# Fitting a helical minibinder to an N-acetyltransferase domain-containing protein

How does a helix hold on to a surface where small nonpolar spots lie among arginines, acidic residues and exposed loop backbone? Covering nonpolar atoms is generally favorable, but polar groups that lose their water need new partners. This is the problem posed by the site on our target, an N-acetyltransferase domain-containing protein.

Target sequence: MLHHTITRLPAEDFHDSVKGLAGLLADVVADGSSLGFLFPFDQDEAAAWWHTRQPAVSDGSLAVWVAHGPGGIVGTVSLALERKPNGRHRAEIVKLMVHRDARGQGLARALLATAEQAAARAGVTLLLLDTVTGSAADHLYLAAGWTRYGIVPGYAVDPAGSPEDCSFHYKQLA

Starting binder, 74 residues in three helices: SKVEREIERLIKMIEEIFKEIKGAEKKKKRFRELLEMARKAKSQEELEEVAWQLRKLLLLVEEQQEAQQRAAAQ

The predicted pose of the binder on its target:
């Protein structure tokens, strides 16, 4: 079985990596994943969104990891440090996604663990996230030792506009 | 204090990474600025700000360390 290489995406490489990140994001949204976007959503719109992340990537408040496969970027996860003065000890895991052709190989778990370990080294003591209730991601977080502390009915809509319940998780790191 | 111990931990981690990586002159300059800020900080709020800035810098220097280690393994 092939192993994917997970690397931290350097700030200076971020701009040139947006095309690959956008291709992944657009594909995952087209597959129906609820990542905060609505149809229509194409690669140009995905790229525009990723470009808005550049300032946070450059200043270190958003860390982005990517997984490379034969055809390019097949997975990603981001760690977003909280900017509020009273929350600087916590961070969020956001935009964890794996290309359909790279699923079932433990890549999402490896991406998550990479971000968790980096957060812990940096002194983050609390991680938070939310995901669609009952999804593969919801189960992944529970298996990875996250605590689901609530379910909010109809919290989000999928790309077609259908309501979805979301599970809210935390993980204490120290 | 707790935040002062965290600042010391972050400084040590960044210093060890700088021993292992090449270049990074902008990040080293930023680090020196943060060390001066830490020396001058008088309030809990000022110390928490320094700690947060060091945390961000640590994440940036770690990405450079990883990139250089990968290139050297080729």
């Amino acid at each position: 079985m092939l192993h994917h290489t997970i690397t931290r995406l350097p700030a200076e490489d971020f701009h040139d990596s947006v095309k690959g990140l956008a291709g992944l994001l657009a594909d995952v949204v087209a597959d129906g994943s609820s990542l905060g976007f609505l149809f229509p959503f194409d690669q140009d719109e995905a790229a525009a969104w990723w470009h808005t992340r550049q300032p946070a990537v450059s200043d270190g408040s958003l860390a982005v990891w990517v997984a490379h496969g034969p055809g390019g970027i097949v997975g990603t996860v981001s760690l977003a440090l909280e900017r509020k003065p009273n929350g600087r000890h916590r961070a969020e895991i956001v935009k964890l996604m794996v290309h359909r052709d790279a699923r079932g190989q433990g890549l999402a778990r490896a991406l998550l663990a990479t971000a968790e370990q980096a957060a812990a080294r940096a002194g983050v003591t609390l991680l938070l996230l939310d995901t669609v209730t009952g999804s593969a991601a919801d189960h992944l977080y529970l298996a990875a030792g996250w605590t689901r502390y609530g379910i909010v009915p109809g919290y989000a809509v999928d790309p077609a506009g259908s309501p979805e319940d979301c599970s809210f998780h935390y993980k204490q790191l120290a | 204090s707790k935040v002062e111990r965290e600042i010391e931990r972050l400084i040590k981690m960044i210093e060890e990474i700088f021993k292992e990586i090449k270049g990074a002159e902008k990040k080293k300059k930023r680090f020196r600025e943060l060390l001066e800020m830490a020396r001058k900080a008088k309030s809990q709020e000022e110390l928490e700000e320094v700690a947060w800035q060091l945390r961000k810098l640590l994440l940036l220097v770690e990405e450079q360390q990883e990139a250089q280690q990968r290139a050297a393994a080729q």

All structures and binding outcomes here are computed predictions, not measurements. Each mutant is made from the running best and compared with it.

## The middle of helix 3 and its flanks

Q: What do E6A, L59K and R70I do to the starting design?

A: The mutant comes out far behind in the prediction and has no reliable placement on the target. Originally, binder Leu59 rests against target Arg8, Leu81 and Ala122, binder Arg70 meets target Thr7, and binder Glu6 only grazes the surface. Putting lysine's charge on a largely nonpolar patch is a plausible cause, but the mutations cannot be separated.

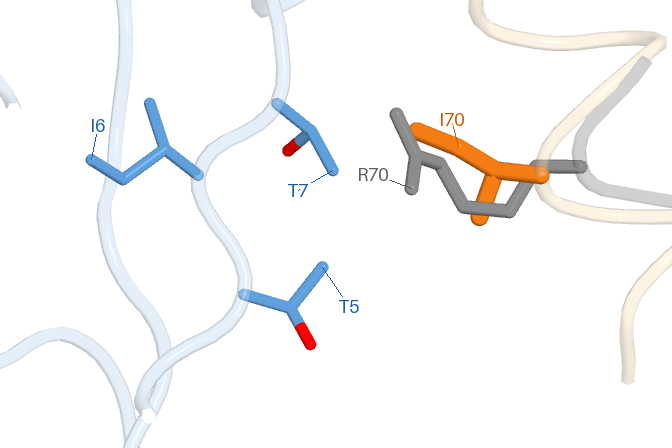
R70I near target Ile6 and Thr7, with the mutant laid onto the earlier pose, the old side chain gray, the new one orange and target residues blue. These views use one predicted model apiece and draw its polar contacts as dashes; the text follows the consensus of the predictions, so the two can differ.

Q: What about L59I alone?

A: It comes out far ahead and becomes the running best. Ile59 keeps target Leu81 and Ala122 and trades its contacts with target Arg8 for Gly60. Binder Lys56 gains a salt bridge to target Asp59, while binder Glu62 replaces Glu63 as the charge partner of Arg8, and Glu63 no longer lies close to the like-charged target Glu12. Isoleucine branches nearer the backbone, which may seat the helix better in this particular background.

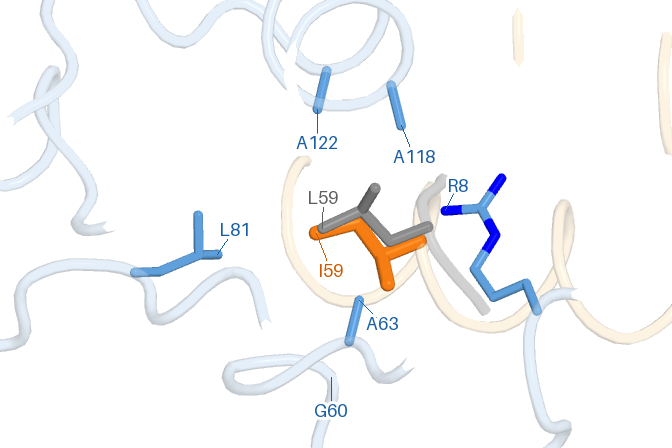
L59I among target Arg8, Gly60, Leu81 and Ala122.

Q: How do K27R and E63D, both preserving charge, fare?

A: The prediction puts them far behind, without a dependable pose. Beforehand, Lys27 on binder helix 2 pairs with target Glu12, and binder Glu63 lies against target Arg8 and Pro10 while hydrogen bonding to the Ala11 backbone. Side-chain length or shape presumably matters at one or both positions.

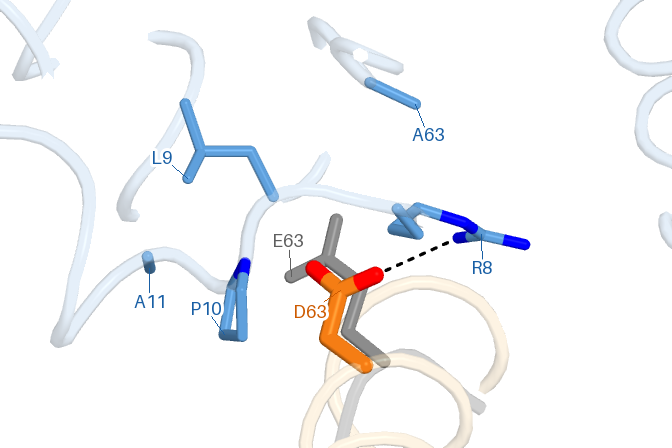
E63D beside target Arg8, Pro10 and Ala11.

Q: What happens when R32E accompanies the reversal I59L?

A: This pair comes out far behind. Leu59 recovers its backbone hydrogen bond to target Arg8, but binder Lys27 loses target Glu12 and binder Glu66 loses its packing against Arg8. Binder position 32 has no lasting target contact in either form. The result agrees with isoleucine's earlier advantage, although the charge reversal on helix 2 may contribute.

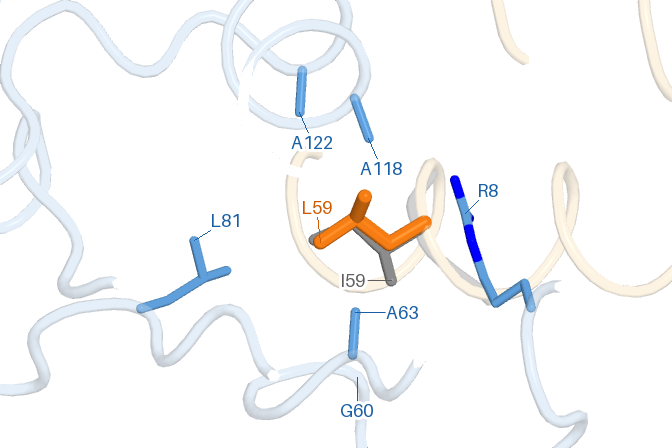
I59L among target Arg8, Leu81 and Ala122.

Q: What if E62Y and E63M replace two neighboring acids?

A: The mutant falls far behind in the prediction and cannot be placed with confidence. It gives up Glu62's salt bridges to target Arg8 and Arg121, along with the Glu63 side chain that reaches target Ala11. Lost charge pairing is a likely cost, and added bulk may be another.

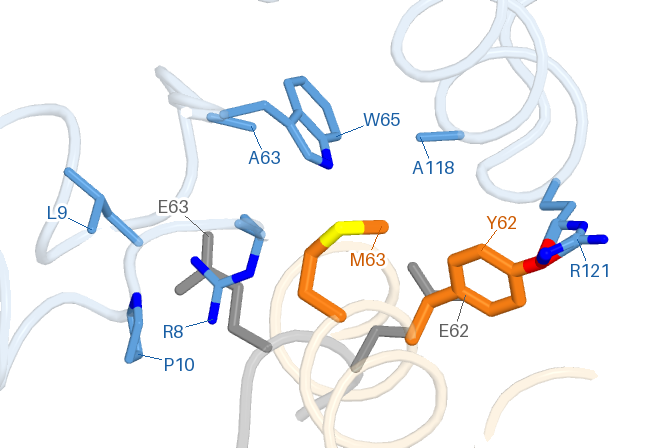
E62Y and E63M near target Arg8, Pro10 and Arg121.

## The tip of helix 3

Q: What does R70K change?

A: Lysine comes out behind. It touches target Thr7 just as arginine does, so the contacts do not explain the difference.

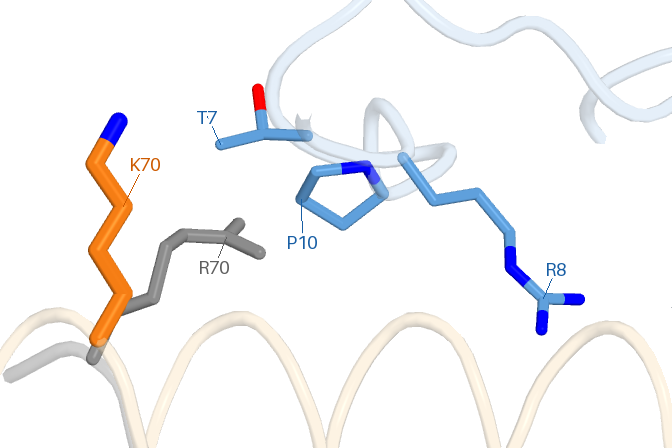
R70K beside target Thr7, Arg8 and Pro10.

Q: And R70A?

A: Alanine also lands behind the running best. The short side chain loses steady contact with target Thr7, and a new salt bridge from binder Glu66 to target Arg121 does not make up the difference. Together, these two mutants suggest that arginine's reach or broad, flat head offers something beyond positive charge.

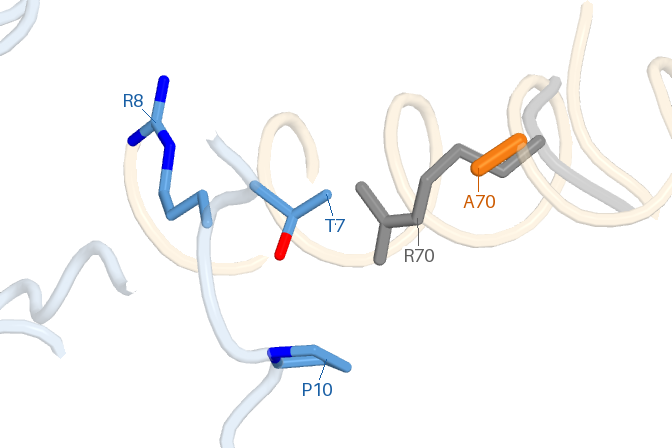
R70A beside target Thr7, Arg8 and Pro10.

## Target Leu81 and the nearby loops

Q: How does A38G with I59F compare?

A: It comes out behind in the prediction. Phe59 keeps target Leu81 and Ala122 and reaches Leu79, but leaves Gly60. The ring may fit the patch less well. Alternatively, glycine may loosen binder helix 2, although position 38 makes no regular contact with the target.

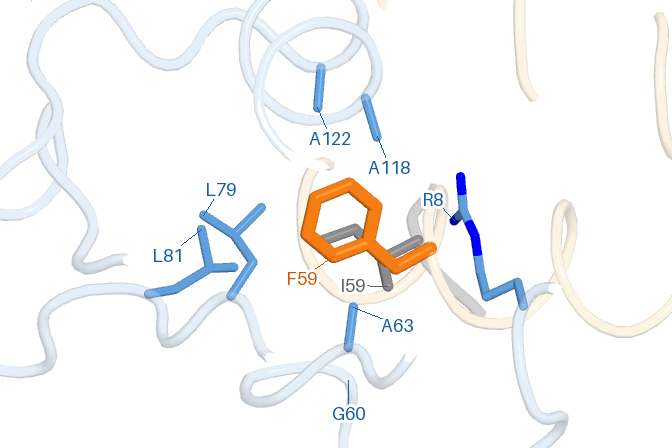
I59F among target Gly60, Leu79, Leu81 and Ala122.

Q: What follows from R9D, K56V and E62D together?

A: The mutant ends up far behind, with no trustworthy pose. In the running best, binder Arg9 hydrogen bonds to the backbone of target Arg121, Lys56 pairs with target Asp59, and Glu62 bridges target Arg8 and Arg121. The mutations respectively remove a hydrogen bond donor, remove a charge and shorten an acid, and any of these could be responsible.

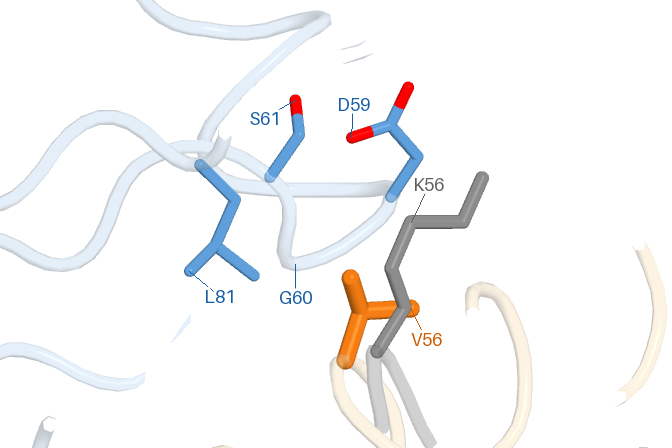
K56V beside target Asp59, Gly60 and Ser61.

Q: What about W52Y with E63A?

A: The pair comes out ahead, and both mutations join L59I in the running best. Binder Trp52 lies against target Arg83 and Arg88, whereas Tyr52 lies against Leu81, Glu82 and Arg88 and hydrogen bonds to the Glu82 backbone. Binder Ala63 still touches target Arg8 and Pro10, so the lost hydrogen bond to Ala11 appears dispensable. The gain could come from tyrosine's fit, the removal of an acid, or both.

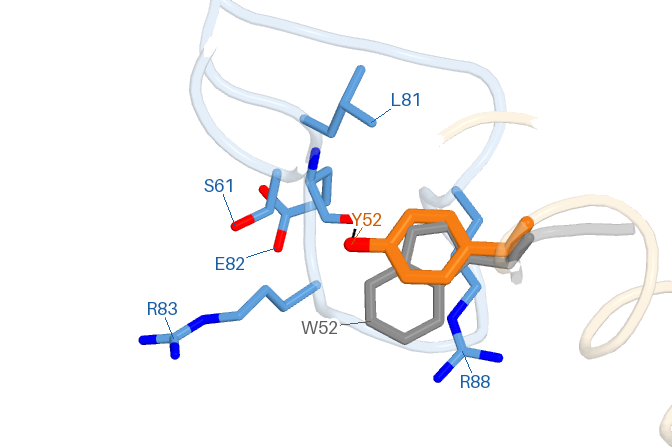
W52Y among target Leu81, Glu82, Arg83 and Arg88.

## The patch around target Ala122

Q: Where do I59Y, E62Q and R70L leave the design?

A: They leave it far behind in the prediction. Like phenylalanine, Tyr59 reaches target Leu79 and leaves Gly60. Gln62 hydrogen bonds to target Arg8 but cannot form glutamate's salt bridges, and Leu70 only brushes target Thr7. Binder Tyr52 also loses its hydrogen bond, so the cost may be spread across the interface.

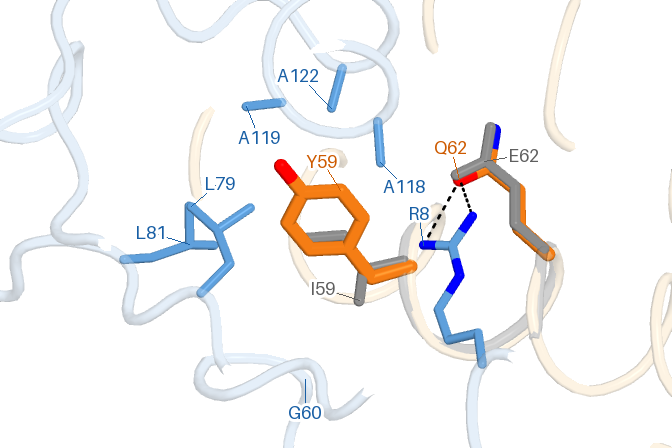
I59Y and E62Q near target Arg8, Leu79, Leu81 and Ala122.

Q: What is the effect of M13F, E49R and I59N?

A: This mutant comes out far behind. Asn59 hydrogen bonds to the backbone of target Gly60 but lets go of Leu81 and Ala122. Binder Arg49 puts a positive charge beside target Arg88, where glutamate makes a salt bridge, and Phe13 scarcely reaches target Arg121, which methionine rests against. Lost packing and charge repulsion probably both count.

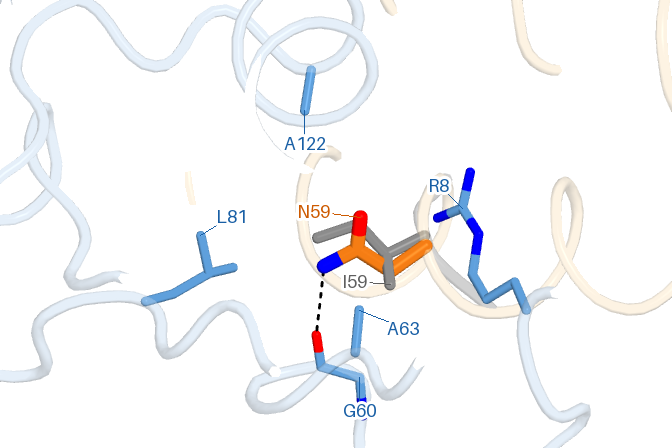
I59N among target Gly60, Leu81 and Ala122.

Q: How do M13D and I59Q fare?

A: The prediction again places the mutant far behind. Asp13 loses steady contact with target Arg121, and Gln59 exchanges isoleucine's packing for a hydrogen bond to target Arg8. Neither amide is tested alone, but both results suggest that a hydrogen bond is a poor substitute for covering this nonpolar patch.

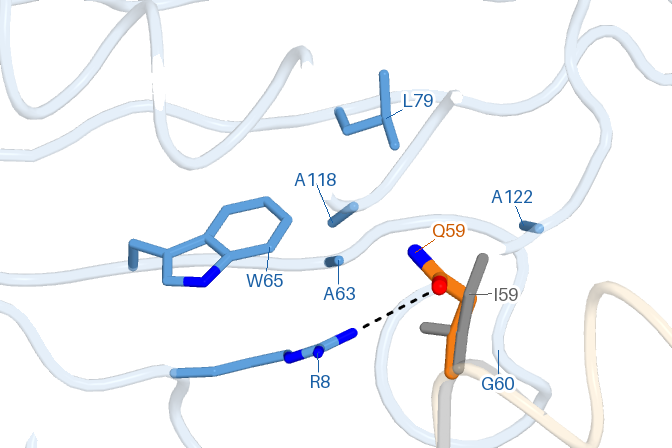
I59Q among target Arg8, Gly60 and Ala122.

Q: What happens with E33N, L34I and I59L?

A: The mutant comes out ahead, and all three mutations are carried forward. Leu59 keeps target Leu81 and Ala122, leaves Gly60 and regains the backbone hydrogen bond to Arg8. Binder positions 33 and 34 have no steady target contact before or after, but nearby Arg30 now forms a salt bridge and a hydrogen bond with target Asp59. On binder helix 1, Leu10 meets target Ala122 while Met13 leaves target Arg121.

Leucine makes the same contacts when paired with R32E, yet that mutant falls far behind. The helix 2 mutations may therefore adjust how the bundle sits, making the choice between leucine and isoleucine depend on the rest of the binder.

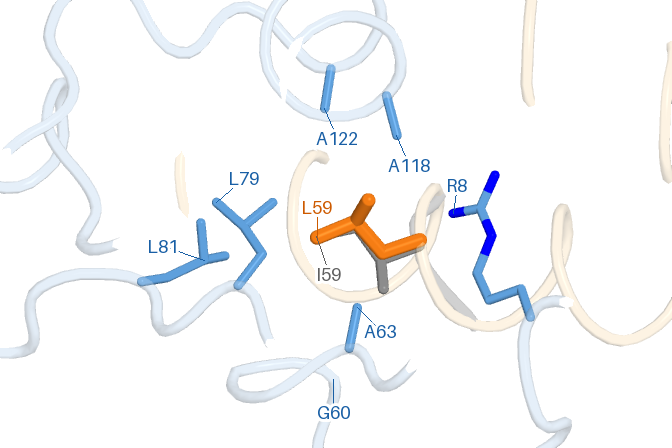
I59L among target Arg8, Leu79, Leu81 and Ala122.

## The loop from target Glu82 to Arg88

Q: What does the reversal Y52W do by itself?

A: It comes out about level in the prediction, so the running best keeps tyrosine. Trp52 retains target Arg88 and the hydrogen bond to the Glu82 backbone, while its packing shifts from Leu81 and Glu82 to Arg83. Either ring seems to serve here, which cautions against crediting tyrosine alone for the earlier gain.

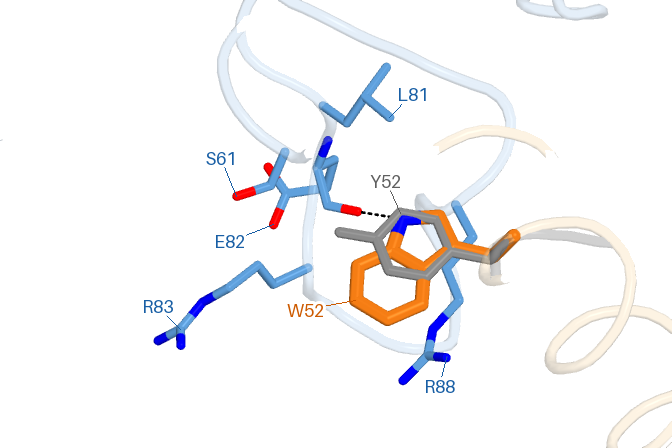
Y52W among target Leu81, Glu82, Arg83 and Arg88.

## The whole interface

The best design overall carries E33N, L34I, W52Y and E63A, with position 59 back at its original leucine. It comes out far ahead of the start, and its interface is predicted with confidence.

Final sequence: SKVEREIERLIKMIEEIFKEIKGAEKKKKRFRNILEMARKAKSQEELEEVAYQLRKLLLLVEAQQEAQQRAAAQ

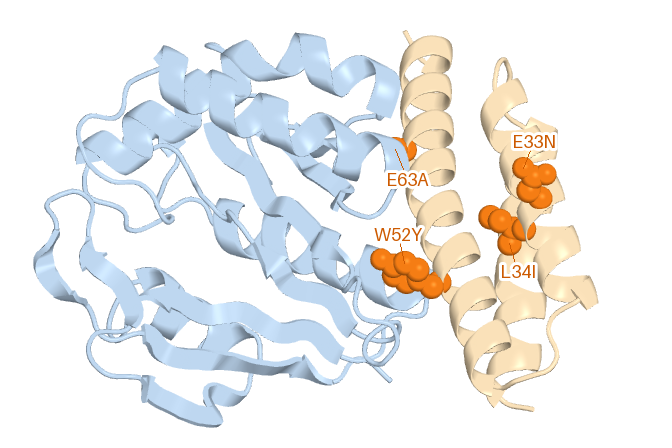
The final complex, with the target pale blue, the binder pale orange and side chains that differ from the start as orange spheres.

The predictions favor an interface carried by binder helix 3, with a branched nonpolar residue at position 59 covering target Leu81 and Ala122. Isoleucine or leucine can fill that role, depending on the surrounding sequence. Position 52 suits an aromatic that can donate a hydrogen bond, position 63 can be as small as alanine, and position 70 does better with arginine than with lysine or alanine.

Around this center, the favored design matches charges: binder Glu62 with target Arg8 and Arg121, binder Glu49 with target Arg88, binder Lys56 and Arg30 with target Asp59, and binder Lys27 with target Glu12. The predictions argue against removing or reversing such charge pairs, and against charged, amide or aromatic side chains at binder position 59, though both warnings rest on mutants with several changes.